User: The target is thioredoxin from Drosophila navojoa: MVYTVTDTNDFKTQLTNAGDKLVVVDFFATWCGPCKMIAPKLEELAQQYSEKIVVIKVDVDECEDIAMEYNVSSMPTFLFIKNSAKLEEFAGANATKLAETIQKLI
The starting antibody Fv, numbered sequentially along each chain, is: VH: EVQLVESGGGLVRPGRSLRLSCTVSGFTFSKSLMSWVRQAPGKGLEWISFIRSLKYIVTKEYAASVKGRFTISRDDSKNIAYLQMNSLKTEDTAVYYCTRSYSDDATRKLYLYMDVWGQGTTVTVSS VL: DIQMTQSPSSLSASVGDRVTITCRTSQDIYKFLAWYQQKPGKAPKLLIFDASKLHTGVPSRFSGSGSGTVFTLTISSLQPEDFAAYYCQQTFEVRSTFGQGTRLEIK

Predicted starting complex, target first:
Amino acid sequence: MVYTVTDTNDFKTQLTNAGDKLVVVDFFATWCGPCKMIAPKLEELAQQYSEKIVVIKVDVDECEDIAMEYNVSSMPTFLFIKNSAKLEEFAGANATKLAETIQKLI
Amino acid sequence: EVQLVESGGGLVRPGRSLRLSCTVSGFTFSKSLMSWVRQAPGKGLEWISFIRSLKYIVTKEYAASVKGRFTISRDDSKNIAYLQMNSLKTEDTAVYYCTRSYSDDATRKLYLYMDVWGQGTTVTVSS
Amino acid sequence: DIQMTQSPSSLSASVGDRVTITCRTSQDIYKFLAWYQQKPGKAPKLLIFDASKLHTGVPSRFSGSGSGTVFTLTISSLQPEDFAAYYCQQTFEVRSTFGQGTRLEIK
């Protein structure tokens, strides 16, 4: 299930509650066309790997401080975190790369 | 009543500068995304630039045709958006419209299509 | 930038006709497309957003359809006030672009 965080404290709580699962972070904006196009694939992957990943979304317009902390300048940007440590990131609505990166890091 | 009123147009020589203003009333300007769109005589519409609140990570952008020459800005205390046009060329001759992008009041979500337009101000660049 | 191509460039029609204008895009923009009407000497007015959604106050004879790379604007029964220029706009990317326009004239 894909969860949209409400603020920085919620984001930190989600990272902690994920335990040793891979956290996939999707930085998005509601006006971002590519973000809307990749969303169904992200939901599919969240279901497919539900036992091994946690998928969270960060609206860059609601959570500017999180987006700035991770230097997000374009959307979508995907961030991959395990045990509160950043493993990888990439920008762009590349569904193949998203799926491959998840498989690599779980 | 929502209104956008452009001003500052005129006749200028190539290489000179001109500043356009868009005065806004009837909505919360500080939360809006404002754009400039121009139309050369007998031609179609060309998007030029947008600006939104500086608190966001994406605050402004320019079309390639004007980047480096034009600067968009805003004064929230006066409800005015500005377009500073430097190094003007004859191909910048156009009617310049300011516009507002739609924002859903209930959800506060922003969209990029433009629901309100001003009447335009004419810029003529010729020797 | 995403290229937007309208067809036809101009069109002559009679009151009561059904008119269709096409907008083709250089890449898939899903349904992030708007249509505008512009009468001579006036600013553009929004007609359609998200490819098919009618803006408030726009007559129901206007409709939009399409997704991906091909979109259409249809006027089901042309009225005298519909003779104007029409523009499509992609709202998929921040660097938005417009079609070159379609001029609709009375026959």

Model: Every structure here is computed, and each verdict on binding comes from assessing those models rather than from measurement.

User: The first variant has H:K109E in the heavy chain and L:Y30W in the light. H:Lys109 rests on Thr30 of the target, whose residues go unprefixed, and L:Tyr30 grazes Met37. What happens?

Model: The pair is a predicted gain and becomes the current lead. H:Glu109 keeps Thr30 and adds a salt bridge to Lys36, while L:Trp30 packs against Lys36 and Met37. H:Lys55 loses its bridge to Glu64, but the complementary charge and broader ring plausibly outweigh that.

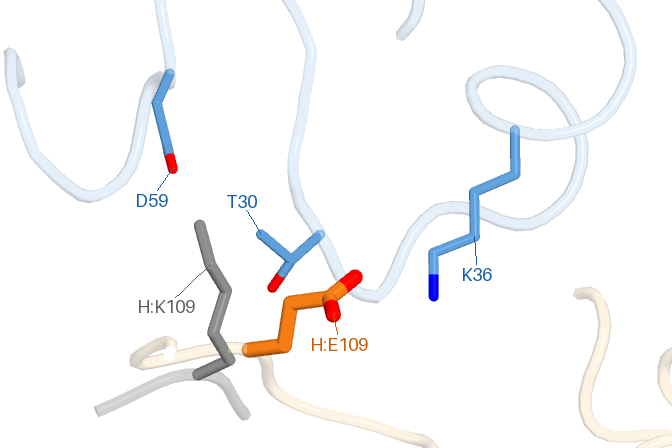
H:K109E beside Thr30, Lys36 and Asp59, with the old side chain gray, the new one orange and target residues blue. Dashes in these pictures mark polar contacts in a single prediction; the text counts only contacts that most of the models share.

User: What about H:R52Y, H:R108S, H:L110F and L:F32V? The arginines form salt bridges with Asp61 and Glu62 respectively, H:Leu110 holds Thr30 and Trp31, and L:Phe32 covers Gly33 and Lys36.

Model: This is a far poorer predicted binder. H:Phe110 preserves its position's contacts, but H:Tyr52 merely leans on Asp61, H:Ser108 has no steady partner, and L:Val32 hardly reaches Gly33. Losing both salt bridges and some light-chain packing probably explains it.

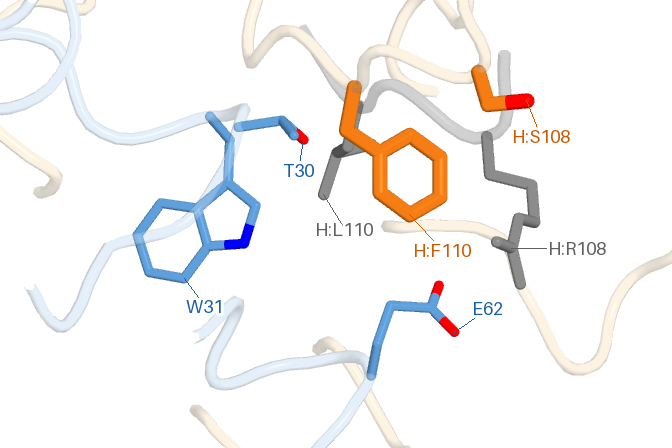
H:L110F and H:R108S with Thr30, Trp31 and Glu62.

User: And H:E109D with H:L112S? In CDR-H3, H:Glu109 touches Thr30 and pairs with Lys36, while H:Leu112 lies against Trp31.

Model: They bring a large predicted loss, with no reliable docking to inspect. Aspartate may be too short for Lys36, and serine offers little nonpolar surface to a tryptophan ring.

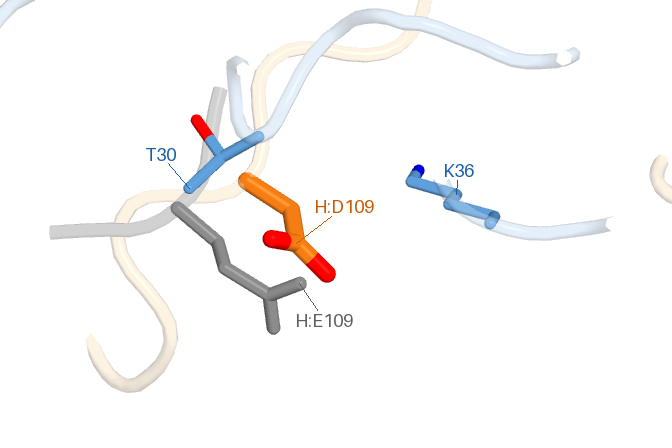
H:E109D near Thr30 and Lys36.

User: Next are H:V58D, H:R108K and L:W30Y. The old residues contact Trp31, Glu62, and Lys36 plus Met37, respectively.

Model: Together they are predicted to diminish binding sharply. H:Asp58 leaves Trp31 and only brushes Ser73, H:Lys108 misses the Glu62 bridge, and L:Tyr30 retains just Met37. Putting a charge in place of hydrophobic packing may be costly, though the effects cannot be separated.

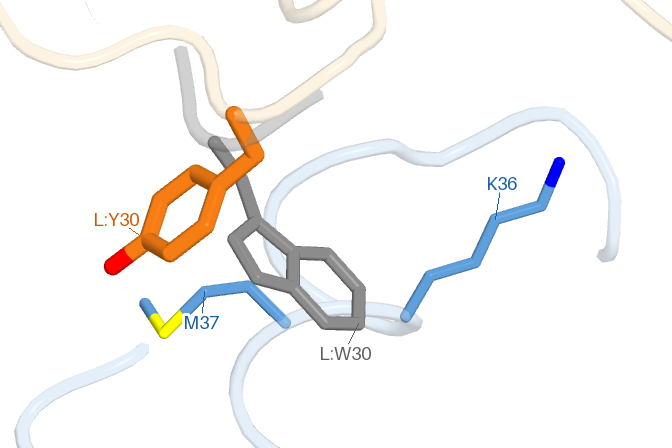
L:W30Y against Lys36 and Met37.

User: How do H:K55F, L:D28L and L:F92H fare? H:Lys55 skims Glu64 and L:Asp28 skims Met37. L:Phe92 covers Gly33, Pro34 and Met37, with a backbone hydrogen bond to Gly33.

Model: They are predicted to be very harmful, and the model cannot place the antibody with confidence. One possibility is that polar histidine suits the nonpolar patch on that helix poorly.

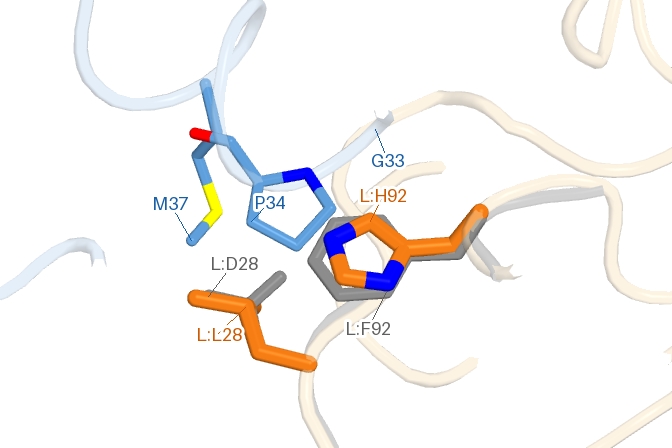
L:F92H and L:D28L, laid onto the current lead's pose, with Gly33, Pro34 and Met37.

User: Consider H:I57L, H:L110S, H:L112I and L:F32W. H:Ile57 sits on Ala67 and Met68, both leucines on Trp31, and L:Phe32 on Gly33 and Lys36. H:Leu110 also hydrogen-bonds through its backbone to Thr30 and Trp31.

Model: Predicted binding falls steeply, and no dependable pose emerges. Shrinking one leucine and reshaping the other might undo the packing around Trp31, but no contacts are available to confirm it.

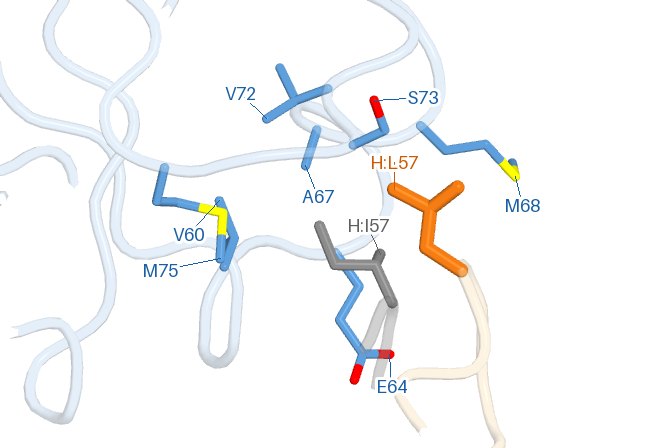
H:I57L among Val60, Glu64, Ala67, Met68, Val72, Ser73 and Met75.

User: What of L:F92G and L:V94F in CDR-L3? L:Phe92 spans Gly33, Pro34 and Met37, and L:Val94 meets Trp31.

Model: The result is a heavy predicted loss, with the binding position left uncertain. Glycine removes the side chain and may loosen the loop, while phenylalanine could crowd Trp31.

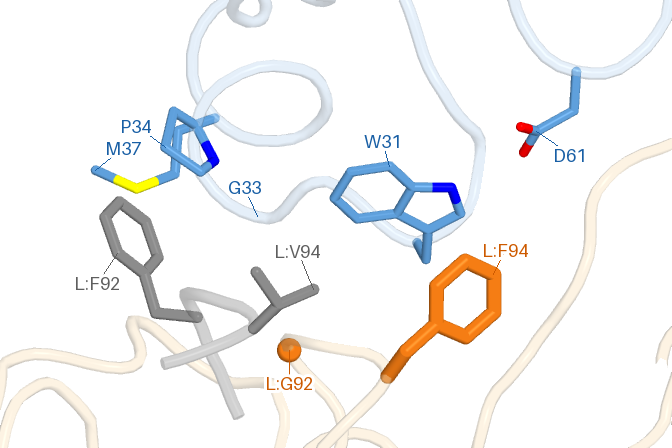
L:F92G and L:V94F with Trp31, Gly33, Pro34, Met37 and Asp61.

User: Now H:K55F, H:R108K, H:L110W and H:Y111R? H:Lys55 and H:Tyr111 lightly touch Glu64 and Lys36 respectively, H:Arg108 pairs with Glu62, and H:Leu110 grips Thr30 and Trp31.

Model: This variant is a poorer predicted binder. H:Phe55 packs against Glu64, but H:Lys108 meets Glu62 without a salt bridge, and H:Trp110 keeps the backbone bonds while losing the Trp31 packing. H:Arg111 also brings positive charge close to Lys36, which likely adds repulsion.

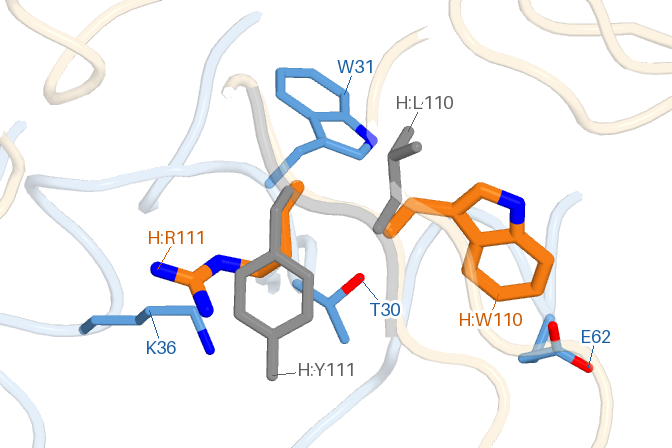
H:L110W and H:Y111R around Thr30, Trp31, Lys36 and Glu62.

User: Suppose the replacements are H:R108H, H:L110I and L:F32W. The old residues engage Glu62, Thr30 with Trp31, and Gly33 with Lys36, in that order.

Model: The set is predicted to be harmful. H:His108 gives up the salt bridge, H:Ile110 loses the backbone bond to Trp31, and L:Trp32 keeps only Lys36. Histidine is shorter than arginine and mostly neutral, and isoleucine's branching near the backbone may distort the loop.

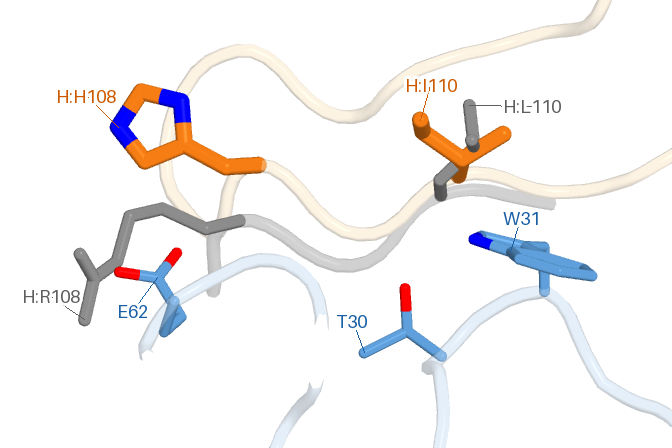
H:L110I and H:R108H beside Thr30, Trp31 and Glu62.

User: What do H:R52V, H:Y56R and H:E109I do? H:Arg52 bridges to Asp61, H:Tyr56 rests on that same residue, and H:Glu109 contacts Thr30 and bridges to Lys36.

Model: They are predicted to diminish binding greatly. H:Arg56 finds a salt bridge with Asp65 and a backbone hydrogen bond with Glu64, but H:Val52 just grazes Trp31 and H:Ile109 keeps only Thr30. One new ion pair apparently cannot repay the two removed, along with lost CDR-H2 packing on Ala67 and Trp31.

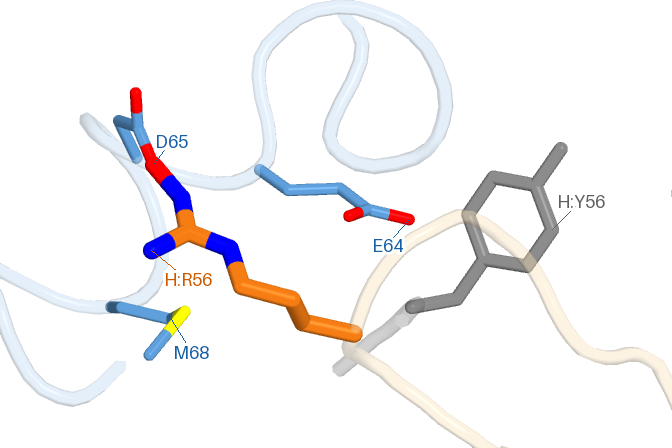
H:Y56R with Glu64, Asp65 and Met68, the old binder laid onto the new pose.

User: How about H:R52K, H:Y56L, H:V58I and L:W30Y? H:Arg52 and H:Tyr56 both contact Asp61, the arginine by a salt bridge. H:Val58 touches Trp31, and L:Trp30 touches Lys36 and Met37.

Model: This combination is predicted to boost binding and becomes the current lead. The pose shifts, setting H:Leu56 against Val60, Glu64, Ala67 and Met68, and H:Ile58 against Val60, Val72, Ser73 and Met75. H:Leu33 and H:Phe50 now reach Trp31, and H:Ser53 hydrogen-bonds to Glu64. Filling this largely hydrophobic surface probably compensates for H:Lys52 touching Asp61 without a bridge and L:Tyr30 holding only Met37.

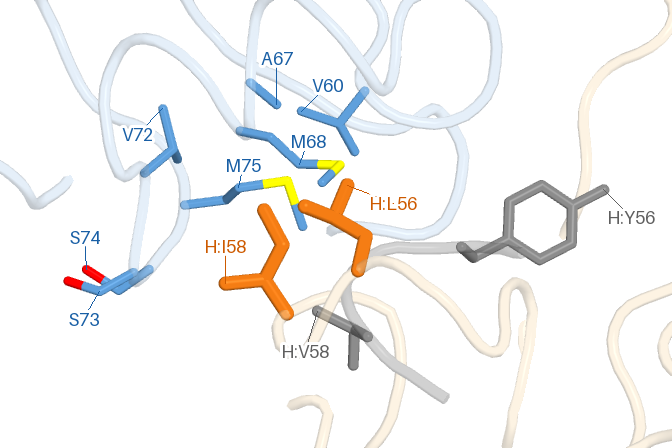
H:V58I and H:Y56L with Val60, Ala67, Met68, Val72, Ser73, Ser74 and Met75.

User: Then come H:S53D, H:I58T, H:L112E and L:Y30L. H:Ser53 bonds to Glu64, H:Ile58 fills the patch around Val60 and Met75, H:Leu112 contacts Trp31, and L:Tyr30 contacts Met37. What follows?

Model: A large predicted loss follows, and no trustworthy complex forms in the model. Aspartate could repel Glu64, while threonine and glutamate bring polar groups to surfaces that seem to prefer hydrocarbon.

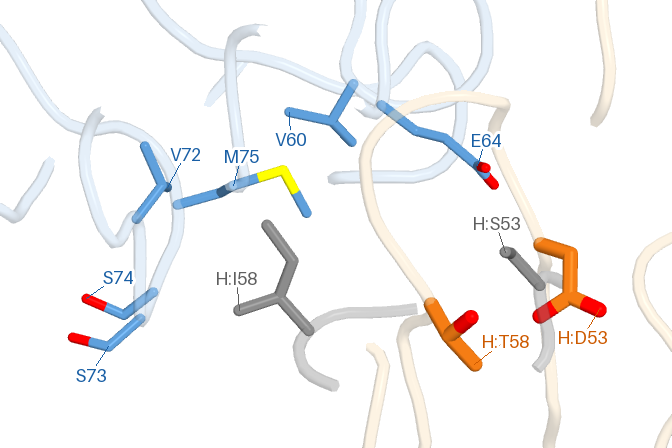
H:I58T and H:S53D, laid onto the current lead's pose, with Val60, Glu64, Val72, Ser73, Ser74 and Met75.

User: What about L:L54R and L:E93Y? Neither old residue touches the target consistently.

Model: They are predicted to be harmless but no real help, so the current lead stays. L:Arg54 remains out of contact, and L:Tyr93 settles against Pro34. Aromatic rings often pack well on proline, but this contact seems to add little.

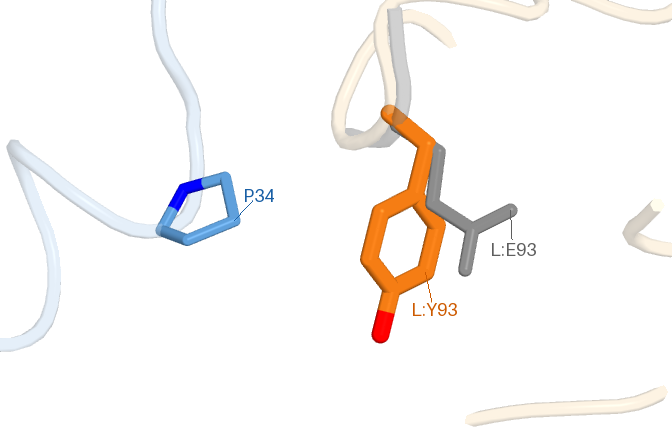
L:E93Y next to Pro34.

User: And H:T59S with L:F92L? H:Thr59 lies on Trp31, and L:Phe92 on Gly33, Pro34 and Met37.

Model: Predicted binding is about unchanged, and neither replacement is kept. H:Ser59 only brushes Asp61 and L:Leu92 retains just Gly33, while H:Lys55 gains contact with Glu64. The contacts do not readily explain why so much packing can go.

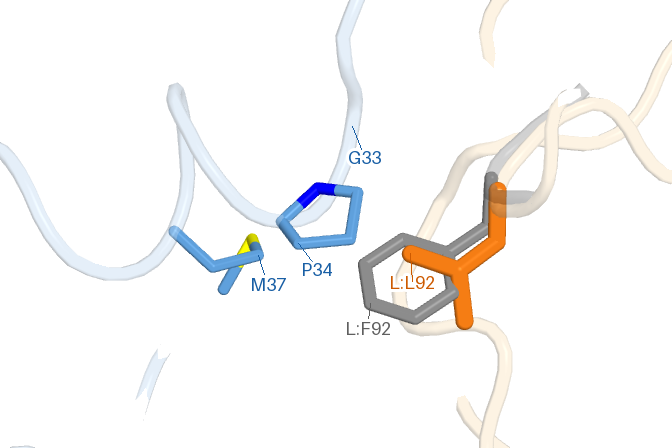
L:F92L with Gly33, Pro34 and Met37.

User: What happens with H:I58G and H:L110A? H:Ile58 packs against Val60, Val72, Ser73 and Met75, and H:Leu110 holds Thr30 and Trp31.

Model: The variant is a much poorer predicted binder. H:Ala110 keeps the backbone bonds and still touches Trp31, whereas H:Gly58 scarcely reaches Ser73. H:Phe50 and H:Thr59 also come away from Trp31. The emptied hydrophobic patch is the likelier cause, although alanine offers less surface too.

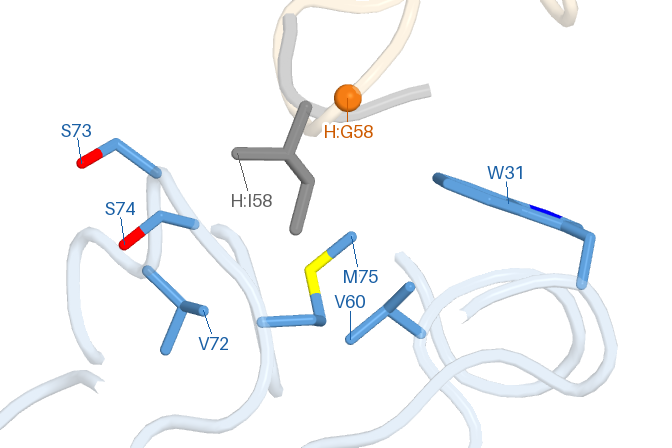
H:I58G with Trp31, Val60, Val72, Ser73, Ser74 and Met75.

User: H:Leu33 in CDR-H1 and H:Leu112 in CDR-H3 both pack against Trp31. How do H:L33I and H:L112V compare?

Model: Conservative as they look, they are predicted to be strongly harmful. Both still touch Trp31, but the pose moves, H:Ser53 loses its bond to Glu64, and H:Leu56 leaves Val60 and Ala67. Branching nearer the backbone may seat Trp31 differently and pull CDR-H2 out of position.

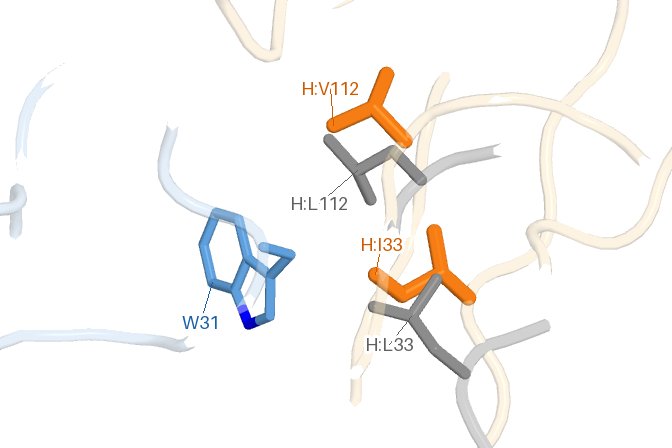
H:L33I and H:L112V around Trp31.

User: Take H:L110F, H:Y113P and L:E93Y. H:Leu110 packs on Trp31, with backbone bonds to it and Thr30, while the other two have no steady target partner. What is the effect?

Model: The trio is predicted to be helpful and becomes the current lead. H:Phe110 keeps all those interactions, L:Tyr93 meets Pro34, and H:Pro113 stays out of contact. H:Lys52 now touches Trp31 and forms a salt bridge with Asp61. Since L:E93Y did little earlier, the predicted gain may come from aromatic packing at H:110, from proline stiffening the loop, or from both.

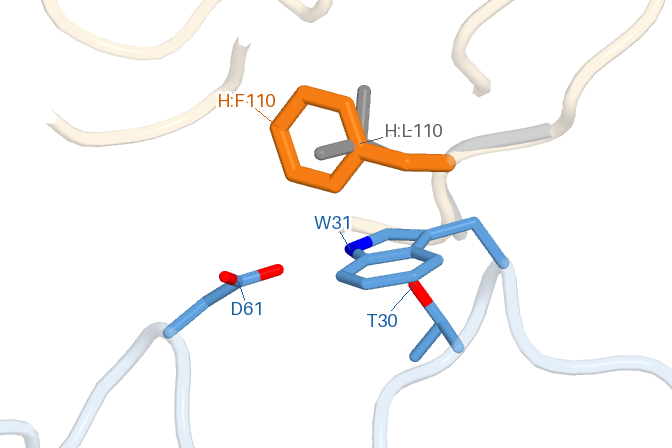
H:L110F with Thr30, Trp31 and Asp61.

User: How do H:F110Y and L:Y93I fare? H:Phe110 holds Thr30 and Trp31, and L:Tyr93 rests on Pro34.

Model: They are predicted to be neutral, so the current lead stands. H:Tyr110 reproduces phenylalanine's contacts, and L:Ile93 only skims Pro34. The added hydroxyl appears tolerated, and the Pro34 contact again looks minor.

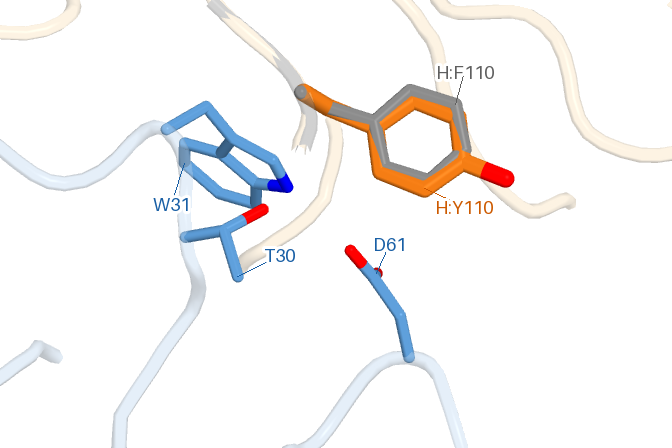
H:F110Y beside Thr30, Trp31 and Asp61.

User: Which design comes out best overall?

Model: It carries H:R52K, H:Y56L, H:V58I, H:K109E, H:L110F, H:Y113P and L:E93Y, with L:30 back at tyrosine. It is a far better predicted binder than the start, and its interface is modelled with confidence.

Its sequence is: VH: EVQLVESGGGLVRPGRSLRLSCTVSGFTFSKSLMSWVRQAPGKGLEWISFIKSLKLIITKEYAASVKGRFTISRDDSKNIAYLQMNSLKTEDTAVYYCTRSYSDDATREFYLPMDVWGQGTTVTVSS VL: DIQMTQSPSSLSASVGDRVTITCRTSQDIYKFLAWYQQKPGKAPKLLIFDASKLHTGVPSRFSGSGSGTVFTLTISSLQPEDFAAYYCQQTFYVRSTFGQGTRLEIK

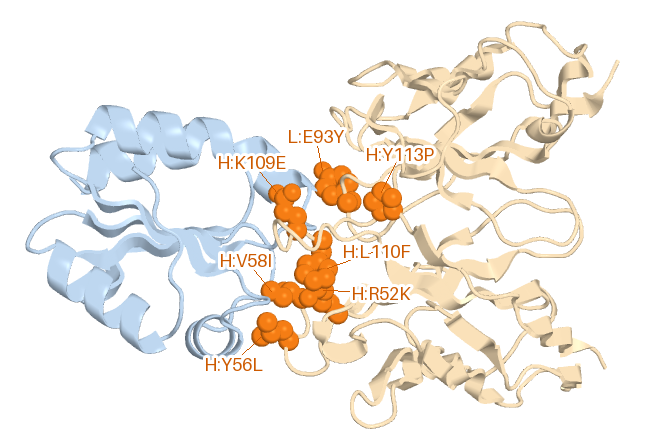
The whole final complex, with the target pale blue, the binder pale orange and side chains that differ from the start as orange spheres.

User: What does this target want from a binder?

Model: The predictions favor a close hydrophobic fit around Trp31, with leucine at H:33 and H:112, supported by H:Phe50 and L:Val94. Phenylalanine or tyrosine suits H:110, whose backbone bonds to Thr30 and Trp31. The neighboring surface of Val60, Ala67, Met68, Val72 and Met75 favors bulky aliphatic residues, here H:Leu56 and H:Ile58. The light chain covers Gly33 to Met37 with aromatic rings, though leucine is tolerated at L:92 and L:93 seems to matter little.

At the edges, the models favor a positive residue at H:52 for Asp61, arginine at H:108 for Glu62, and H:Ser53 and H:Lys55 for Glu64. Glutamate is favored at H:109, although its bridge to Lys36 is absent from the final model. Most replacements came in groups, so individual preferences remain inferences. The predictions argue against added positive charge beside Lys36, small or polar residues at H:58 and H:112, and assuming that isoleucine or valine can stand in for the leucines around Trp31.